Q: The target is the leucine-responsive regulatory protein of Aeromonadales, a transcriptional regulator of the Lrp/AsnC family. Its sequence is: MIDLDTSDLQLLCALRDDCRLSLRDLGEKCSLSAPAVSARIRRLEQAGVIRGYTVTLSDSAFALEVEALIYTKVRFNSIPDYLEYMRSSLAVSSCLKIADEYSYMAIASFKSISQLNNFAMYLEQNFGQSRISIILKKEFINRVPLNFENNCN

The starting binder is a nanobody, numbered sequentially rather than by an antibody scheme: EVQLVESGGGLVQPGGSLRLSCAASGFKFYLYTMSWVRQAPGKGLEWVATISGHGGDIDYVDSVKGRFTISRDNAKKSLYLQMNSLRAEDTAVYYCAKIEGQSISSFYRGQGTLVTVSS

In silico complex, binder last:
């Protein structure tokens, strides 16, 4: 496990907010040269602190009108099949094992309530009882867990 | 072992119809989103249509909407593509694809079946 210094934490906070910043812009935010930023990023990637980069996409751009939390009480013998179904399902963005009576929770997006219902009925038919909570608004997501004194301005 | 065997290709005149089939084995077919993809001569792979494991969620590339129909029969472990009003630009090798994740590189495909649309 590598030690994270103040500059590492500042760099990670800047990347969390906008990972498309140039090395120059990151350097200005962190009081580092561009080569120093590059070296630190490479080290953080190699150590597994930065696990990757991705994009966030607008659901409405793809006509995805409803998003839901789908809890499933997956029967023990059905767990491998449930996970394969989730991995193959294009609607599913997240699948989590949780400490609950409903042992798995998925986040999925659909073009309609009918598609959501069909998806949930298929889960009940094949894997176990499901419960749906429709997401009305994402107040915020993917926020880095806290260390205010050291990490972010 | 996962196997996907496409069939039903052939030579057809413009405006004609063909029905492609894909026989699946070696995996629990009903769990998987399936697609048809095609490769025209000298071109890359093009996604054509996708159908969810339950069969209710279907999507098509715009160029085939209204002409092609994807379907599946989970009891027979079979995937189908009904192709109507065929055009010369539909000429391609058509592949049945098993979707294993959301990445475009995360699919398994068969050997393909050639569809030639020519006068």
């Amino acid at each position: 496990m590598i030690d994270l210094d103040t500059s590492d934490l500042q760099l990670l906070c800047a990347l969390r907010d906008d990972c498309r910043l140039s090395l120059r812009d990151l350097g200005e935010k962190c009081s580092l040269s561009a080569p120093a930023v590059s070296a630190r990023i490479r080290r953080l990637e190699q150590a597994g602190v930065i696990r990757g980069y991705t994009v966030t996409l607008s659901d409405s751009a793809f006509a995805l009108e409803v998003e839901a939390l789908i809890y499933t009480k997956v029967r023990f013998n059905s767990i491998p099949d449930y996970l394969e179904y989730m991995r193959s399902s294009l609607a599913v963005s997240s699948c989590l094992k949780i400490a609950d009576e409903y042992s798995y929770m998925a986040i999925a997006s659909f073009k309609s309530i009918s598609q959501l219902n069909n998806f949930a009925m298929y889960l009940e038919q094949n894997f176990g009882q499901s419960r749906i909570s429709i997401i009305l608004k994402k107040e915020f997501i993917n926020r880095v867990p806290l260390n205010f004194e050291n990490n972010c301005n | 072992e996962v196997q996907l065997v496409e069939s039903g290709g052939g030579l057809v005149q413009p405006g004609g119809s063909l029905r492609l089939s894909c026989a699946a084995s070696g995996f629990k077919f009903y769990l998987y989103t399936m697609s048809w993809v095609r490769q025209a001569p000298g071109k890359g792979l093009e996604w054509v249509a996708t159908i969810s494991g339950h069969g209710g969620d279907i999507d098509y590339v715009d160029s085939v909407k209204g002409r092609f129909t994807i379907s599946r029969d989970n009891a027979k472990k079979s995937l189908y593509l009904q192709m109507n009003s065929l055009r010369a630009e539909d000429t391609a090798v058509y592949y049945c694809a098993k979707i294993e994740g959301q990445s475009i590189s995360s699919f398994y495909r068969g050997q393909g079946t050639l569809v030639t649309v020519s006068s």

Where does it sit on the target?

A: It covers a mostly helical patch, running from target Asp81 to Leu90 and from Lys111 to Phe127. All structures and effects here come from comparing computed models, not from measurement.

In the binder's CDR1, Lys28 forms a salt bridge with target Asp81, and residues 30 to 33 lie against target Glu84, Tyr85, Ser88, Tyr122 and their neighbours. In CDR2, His54 rests on target Asn118 and Tyr122, Asp57 meets target Gln115, and Asp59 pairs with target Lys111. In CDR3, Ile99 and Gln102 hydrogen-bond to target Ser88 and Val92, respectively.

Q: Is predicted binding preserved in the Tyr30Trp/Leu31Arg variant?

A: No, it's predicted to be greatly reduced. In the starting CDR1, Tyr30 lies against target Asn126 and hydrogen-bonds through its backbone to target Tyr122, while Leu31 nestles among target Asp81, Tyr85 and Phe127. The variant cannot be placed reliably, so its contacts are unknown. Arginine may bring a charge into a largely aromatic spot, or tryptophan may be too bulky, but the effects can't be separated. The starting design remains the parent sequence, the one each new variant is built on and compared with.

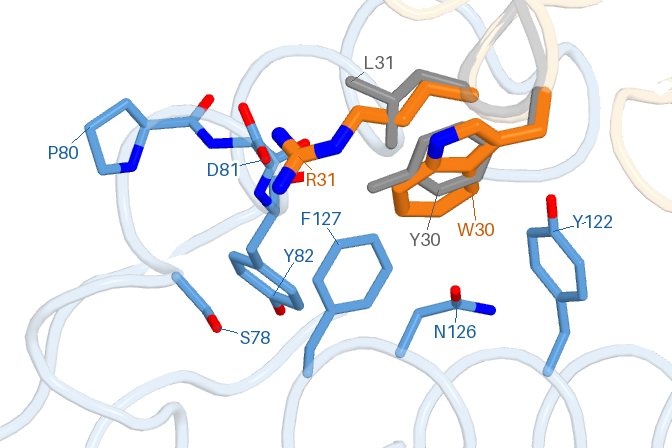
Tyr30Trp/Leu31Arg is overlaid on the parent's pose, with old side chains in gray, new ones in orange, and target residues including Asp81, Tyr122, Asn126 and Phe127 in blue. In every panel, a dashed line is a polar contact in that particular model; the text counts only contacts that most of the models share.

Q: Does Gln102Gly compromise recognition of the target?

A: No, predicted recognition improves. Gln102, in CDR3, hydrogen-bonds to the backbone of target Val92. Glycine gives that up and forms a backbone-to-backbone hydrogen bond with target Arg87. Having no side chain probably lets the loop come close enough for the main chains to pair. Gln102Gly joins the parent sequence.

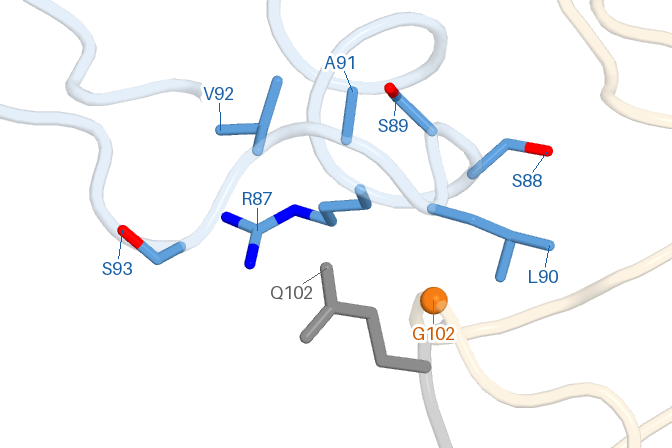
Gln102Gly is shown beside the target stretch from Arg87 to Ser93.

Q: Should I expect Asp57Ala/Gly101Ala to boost binding?

A: No, expect a steep decline. Asp57 in CDR2 leans on target Gln115 and hydrogen-bonds to it, while Gly101 in CDR3 only grazes target Arg87. No dependable bound arrangement emerges for the variant. Alanine cannot make the aspartate's side-chain hydrogen bond, which is a plausible cost, though the added methyl at 101 could also matter. Neither substitution is kept.

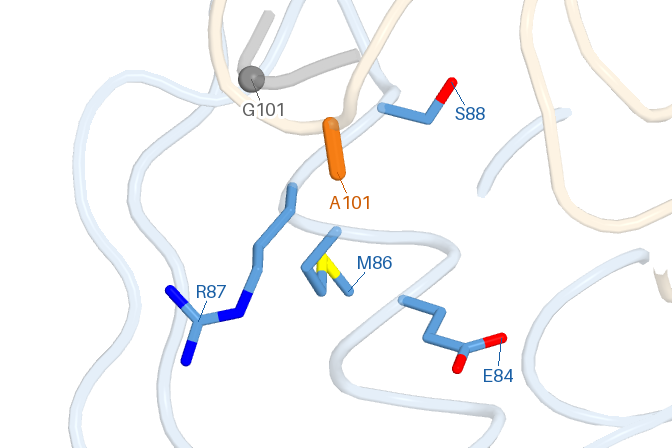
Gly101Ala is overlaid on the parent's pose near target Glu84, Met86, Arg87 and Ser88.

Q: How would you characterise the impact of Leu31Tyr on the bound state?

A: The modelled bound state is strongly destabilised. Leu31 in CDR1 fits against target Asp81, Tyr85 and Phe127, and with tyrosine there the binder's position becomes uncertain. Since arginine also appears here in a much poorer variant, the likely reading is that this spot suits a compact hydrophobic side chain better than a longer one with a polar tip. Leu31 stays.

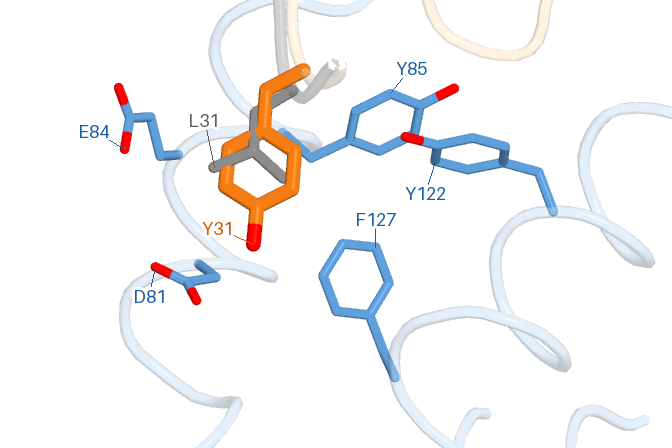
Leu31Tyr is shown with target Asp81, Glu84, Tyr85, Tyr122 and Phe127.

Q: Is His54Ser expected to increase the affinity of the binder for the target?

A: Yes, an increase is expected. In the parent sequence, His54 of CDR2 lies against target Phe119 and Tyr122. Serine keeps only the Tyr122 contact, so added contact doesn't explain the gain. A smaller residue may let the loop settle more comfortably beside these rings. His54Ser is carried forward.

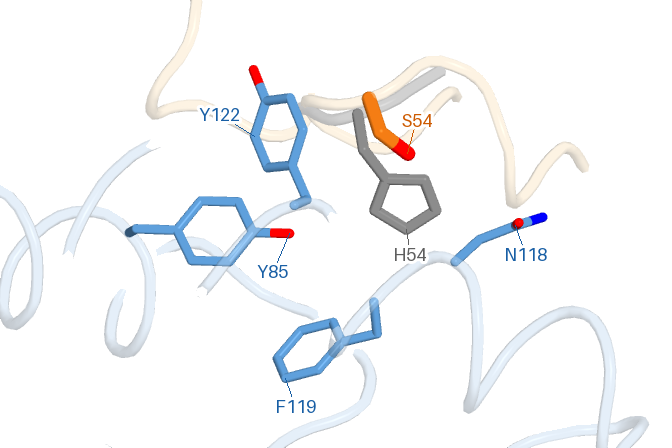
His54Ser is shown with target Tyr85, Asn118, Phe119 and Tyr122.

Q: Would you classify binding with Ile104Pro as increased, decreased or unchanged?

A: Essentially unchanged, by prediction. Both isoleucine and proline at this CDR3 position just brush target Leu90. The loop seems to tolerate proline's backbone restraint without profiting from it, and the parent sequence keeps Ile104.

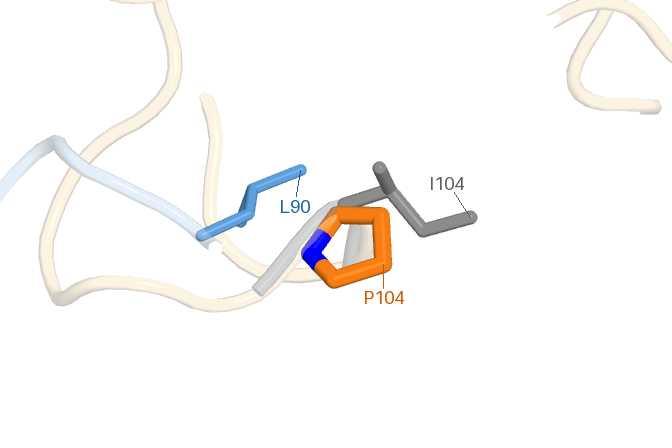
Ile104Pro is shown next to target Leu90.

Q: Is binding preserved in the Thr50Met/Gly102Arg variant?

A: No, predicted binding is reduced. Thr50 in CDR2 sits against target Leu90, whereas methionine hardly touches it. In CDR3, Arg102 loses glycine's main-chain bond to target Arg87 and only skims target Arg87, Leu90, Val92 and Ser93. Binder Thr33 also loses its contact with target Leu90. One or both longer side chains may hold the surfaces apart, and neither is adopted.

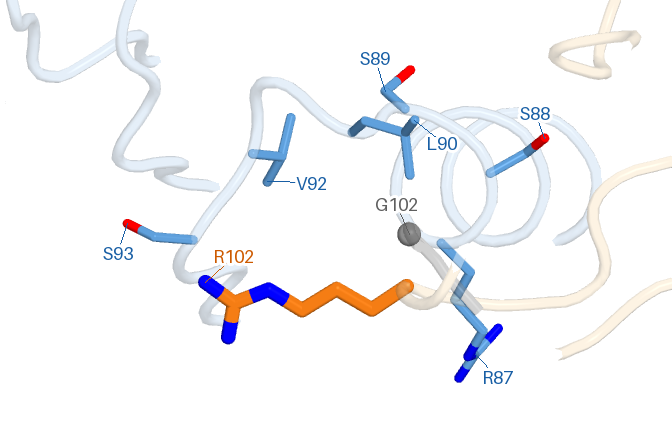
Gly102Arg is shown with target residues including Arg87, Leu90, Val92 and Ser93.

Q: Does Gly56Leu/Gly101Glu compromise recognition?

A: No, recognition is predicted to improve. Gly56 in CDR2 has only glancing contact with target Gln115 and Asn118, while leucine packs against Asn118. Neighbouring binder Asp57 gains a hydrogen bond to target Asn118 and renews its packing against target Gln115, although binder Thr33 loses its bond to the backbone of target Ser88. In CDR3, Glu101 grazes target Arg87 much as glycine does, with no salt bridge.

The contacts suggest a closer CDR2 fit, but neither substitution is tested alone, and both enter the parent sequence. Position 101 evidently accepts a side chain, which makes the loss of Asp57 the likelier problem in Asp57Ala/Gly101Ala.

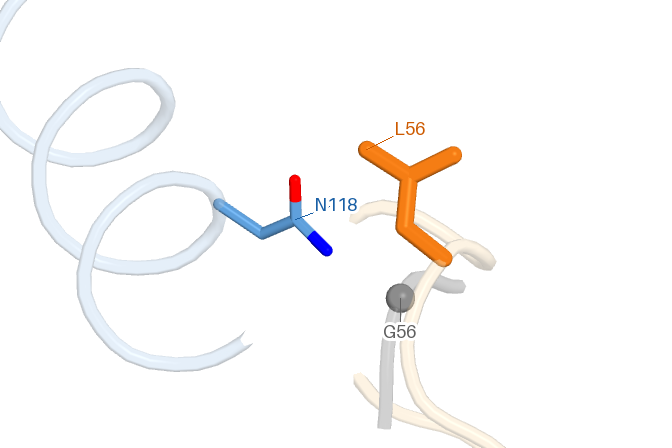
Gly56Leu is shown beside target Asn118.

Q: Should I expect Gly53Ile to boost binding?

A: No, expect a large decline. The backbone of Gly53 in CDR2 hydrogen-bonds to target Tyr122, and the isoleucine variant has no trustworthy placement. A bulky, branched side chain probably crowds the tyrosine or disfavours a backbone shape that glycine adopts easily. Gly53 is retained.

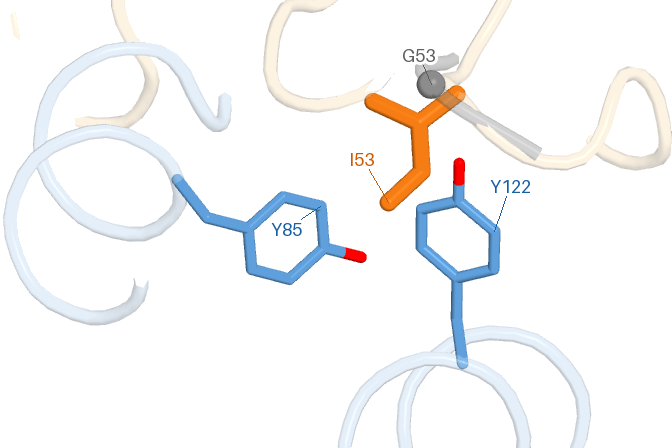
Gly53Ile is overlaid on the parent's pose near target Tyr85 and Tyr122.

Q: What does Ser103Thr do to the bound state?

A: The computed bound state is about as stable as before. Either residue at this CDR3 position makes only marginal contact with target Leu90, so threonine's extra methyl apparently finds little to do. The parent sequence keeps serine.

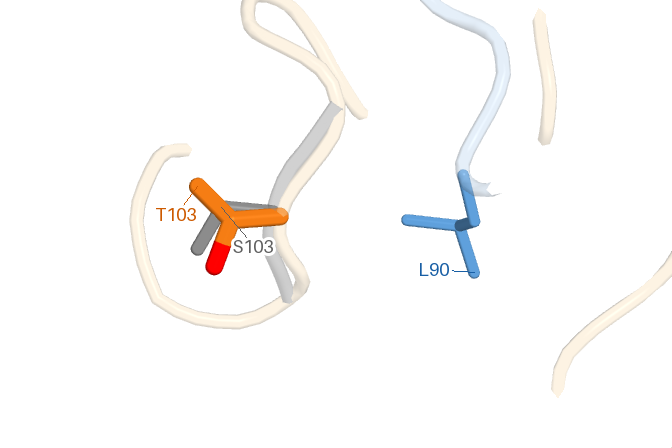
Ser103Thr is shown next to target Leu90.

Q: Is Tyr32Trp expected to increase affinity?

A: No; a decrease is expected. Tyr32 in CDR1 hydrogen-bonds to target Glu84 and lies against both it and target Ser88. Tryptophan does the same, and binder Glu101 even gains a main-chain bond with target Arg87. The contacts don't account for the decline. Tyr32 stays.

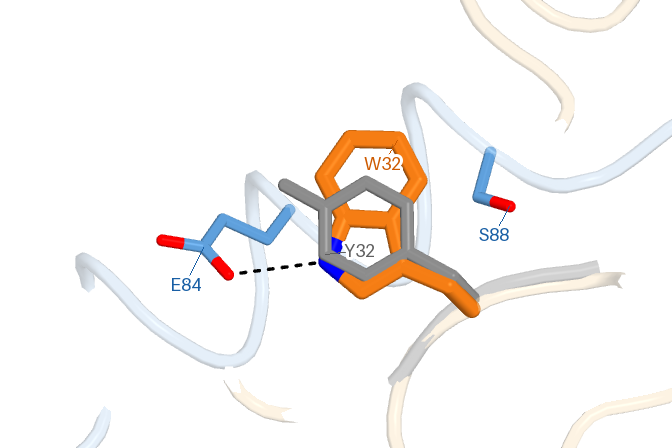
Tyr32Trp is shown with target Glu84 and Ser88.

Q: Is binding increased, decreased or unchanged with Thr33Asn/Ser54Arg?

A: Sharply decreased, in the prediction. Thr33 in CDR1 rests on target Leu90 and hydrogen-bonds through its backbone to target Ser88, while Ser54 in CDR2 sits against target Tyr122. The variant's modelled position is too uncertain to read contacts from. Asparagine lacks threonine's methyl for meeting leucine, and arginine may overfill the space beside the tyrosine; either could be responsible. The parent sequence stands.

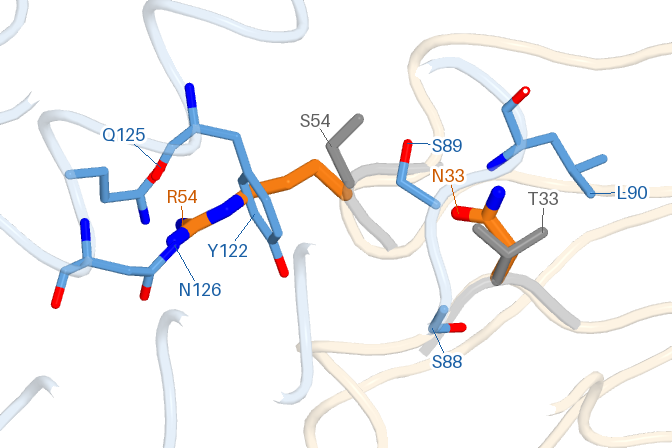
Thr33Asn/Ser54Arg is overlaid on the parent's pose near target residues including Ser88, Leu90, Tyr122 and Asn126.

Q: Is binding preserved with Thr33Val/Ser54Met?

A: No, it's predicted to fall a long way. The same binder positions, facing target Ser88, Leu90 and Tyr122, now carry hydrophobic residues, and again no reliable complex results. Valine keeps threonine's shape without its hydroxyl, and methionine is much longer than serine. Crowding at 54 would fit the earlier variants, but a role for the Thr33 hydroxyl can't be excluded. Neither is kept.

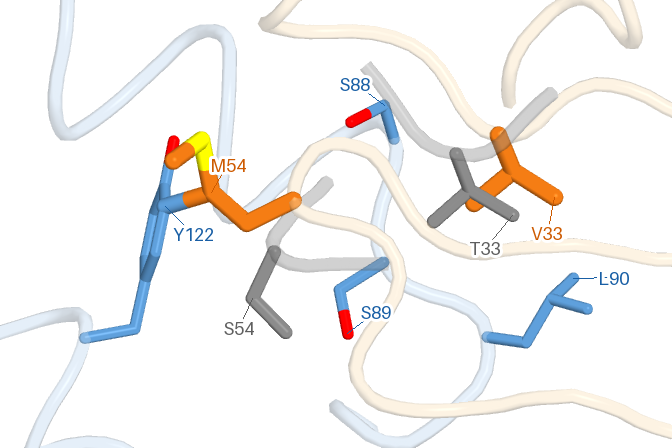
Thr33Val/Ser54Met is shown with target Ser88, Ser89, Leu90 and Tyr122.

Q: Does Thr33Ala/Ile99Leu compromise recognition?

A: Yes, predicted recognition is compromised. Thr33 in CDR1 and Ile99 in CDR3 both hydrogen-bond through their backbones to target Ser88. Ala33 has no consistent target contact, losing threonine's packing against Leu90 too, and Leu99 merely brushes that leucine.

New contacts appear elsewhere: binder Tyr30 hydrogen-bonds to target Asp81, the binder's Leu31 backbone bonds to target Ser88, and binder Glu101 leans on target Arg87. This suggests that the loops shift, since side chains can influence where a backbone makes its bonds. The parent sequence is retained.

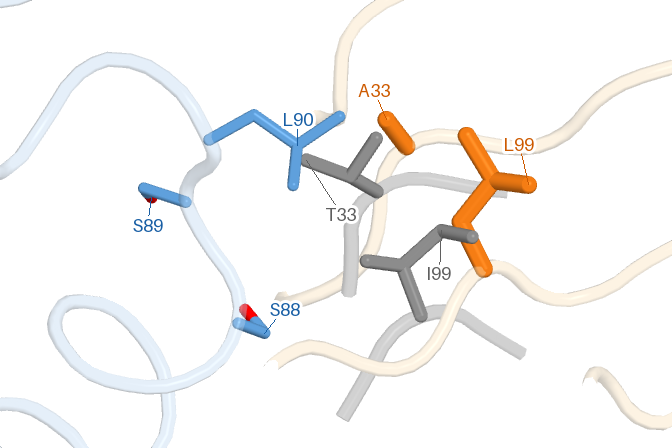
Thr33Ala/Ile99Leu is shown with target Ser88, Ser89 and Leu90.

Q: Should I expect Ser54Gln/Ser103Val to boost binding?

A: No, expect a decline. Gln54 in CDR2 still lies against target Tyr122, and Val103 in CDR3 grazes target Leu90 as serine does, so the contacts offer no clear cause. Every larger residue tried at 54 belongs to a poorer design than its serine counterpart, which suggests a size preference, though only histidine is compared in isolation. Both serines stay.

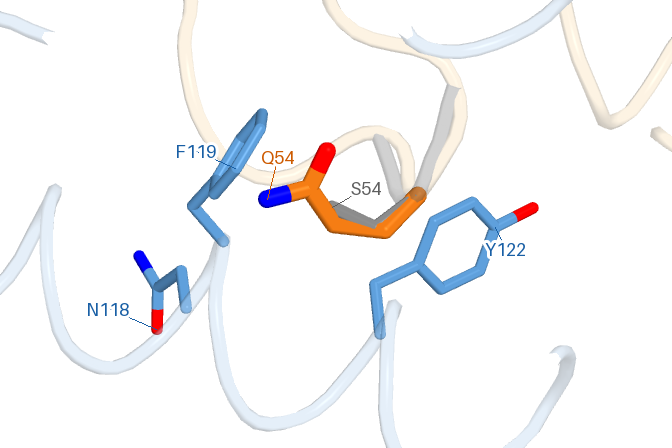
Ser54Gln is shown with target Asn118, Phe119 and Tyr122.

Q: Which design is best overall?

A: His54Ser/Gly56Leu/Gly101Glu/Gln102Gly is predicted to bind far better than the start, and its interface is modelled with confidence. Its sequence is: EVQLVESGGGLVQPGGSLRLSCAASGFKFYLYTMSWVRQAPGKGLEWVATISGSGLDIDYVDSVKGRFTISRDNAKKSLYLQMNSLRAEDTAVYYCAKIEEGSISSFYRGQGTLVTVSS

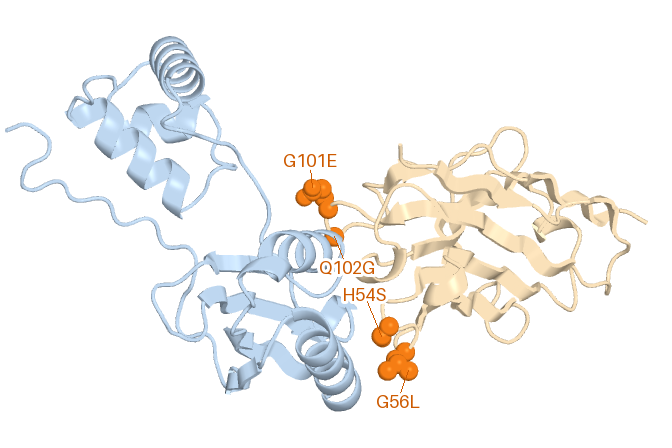
The whole final complex is shown with the target in pale blue, the binder in pale orange and the side chains that differ from the start as orange spheres.

Q: What does this target want from a binder?

A: The predictions favour keeping CDR1 as it starts: Lys28 paired with target Asp81, Tyr30 against target Asn126, a compact hydrophobic Leu31 by target Tyr85 and Phe127, and Tyr32 bonded to target Glu84. Binder Thr33 and Thr50 meet target Leu90, while the backbones of binder Thr33 and Ile99 engage target Ser88.

They favour small residues where the loops approach closely: Gly53 and Ser54 by target Tyr122, and Gly102 by target Arg87. Added bulk appears to suit binder position 56, where leucine meets target Asn118. Nearby, binder Asp57 supplies a hydrogen bond to that asparagine, and binder Asp59 complements target Lys111.

The single substitutions at binder 103 and 104 make little predicted difference. What the predictions most clearly discourage is enlarging binder positions 31, 32 or 53. Less certainly, because much of the evidence comes from paired substitutions, they also disfavour long side chains at 50, 54 or 102, and replacing Thr33 or Asp57.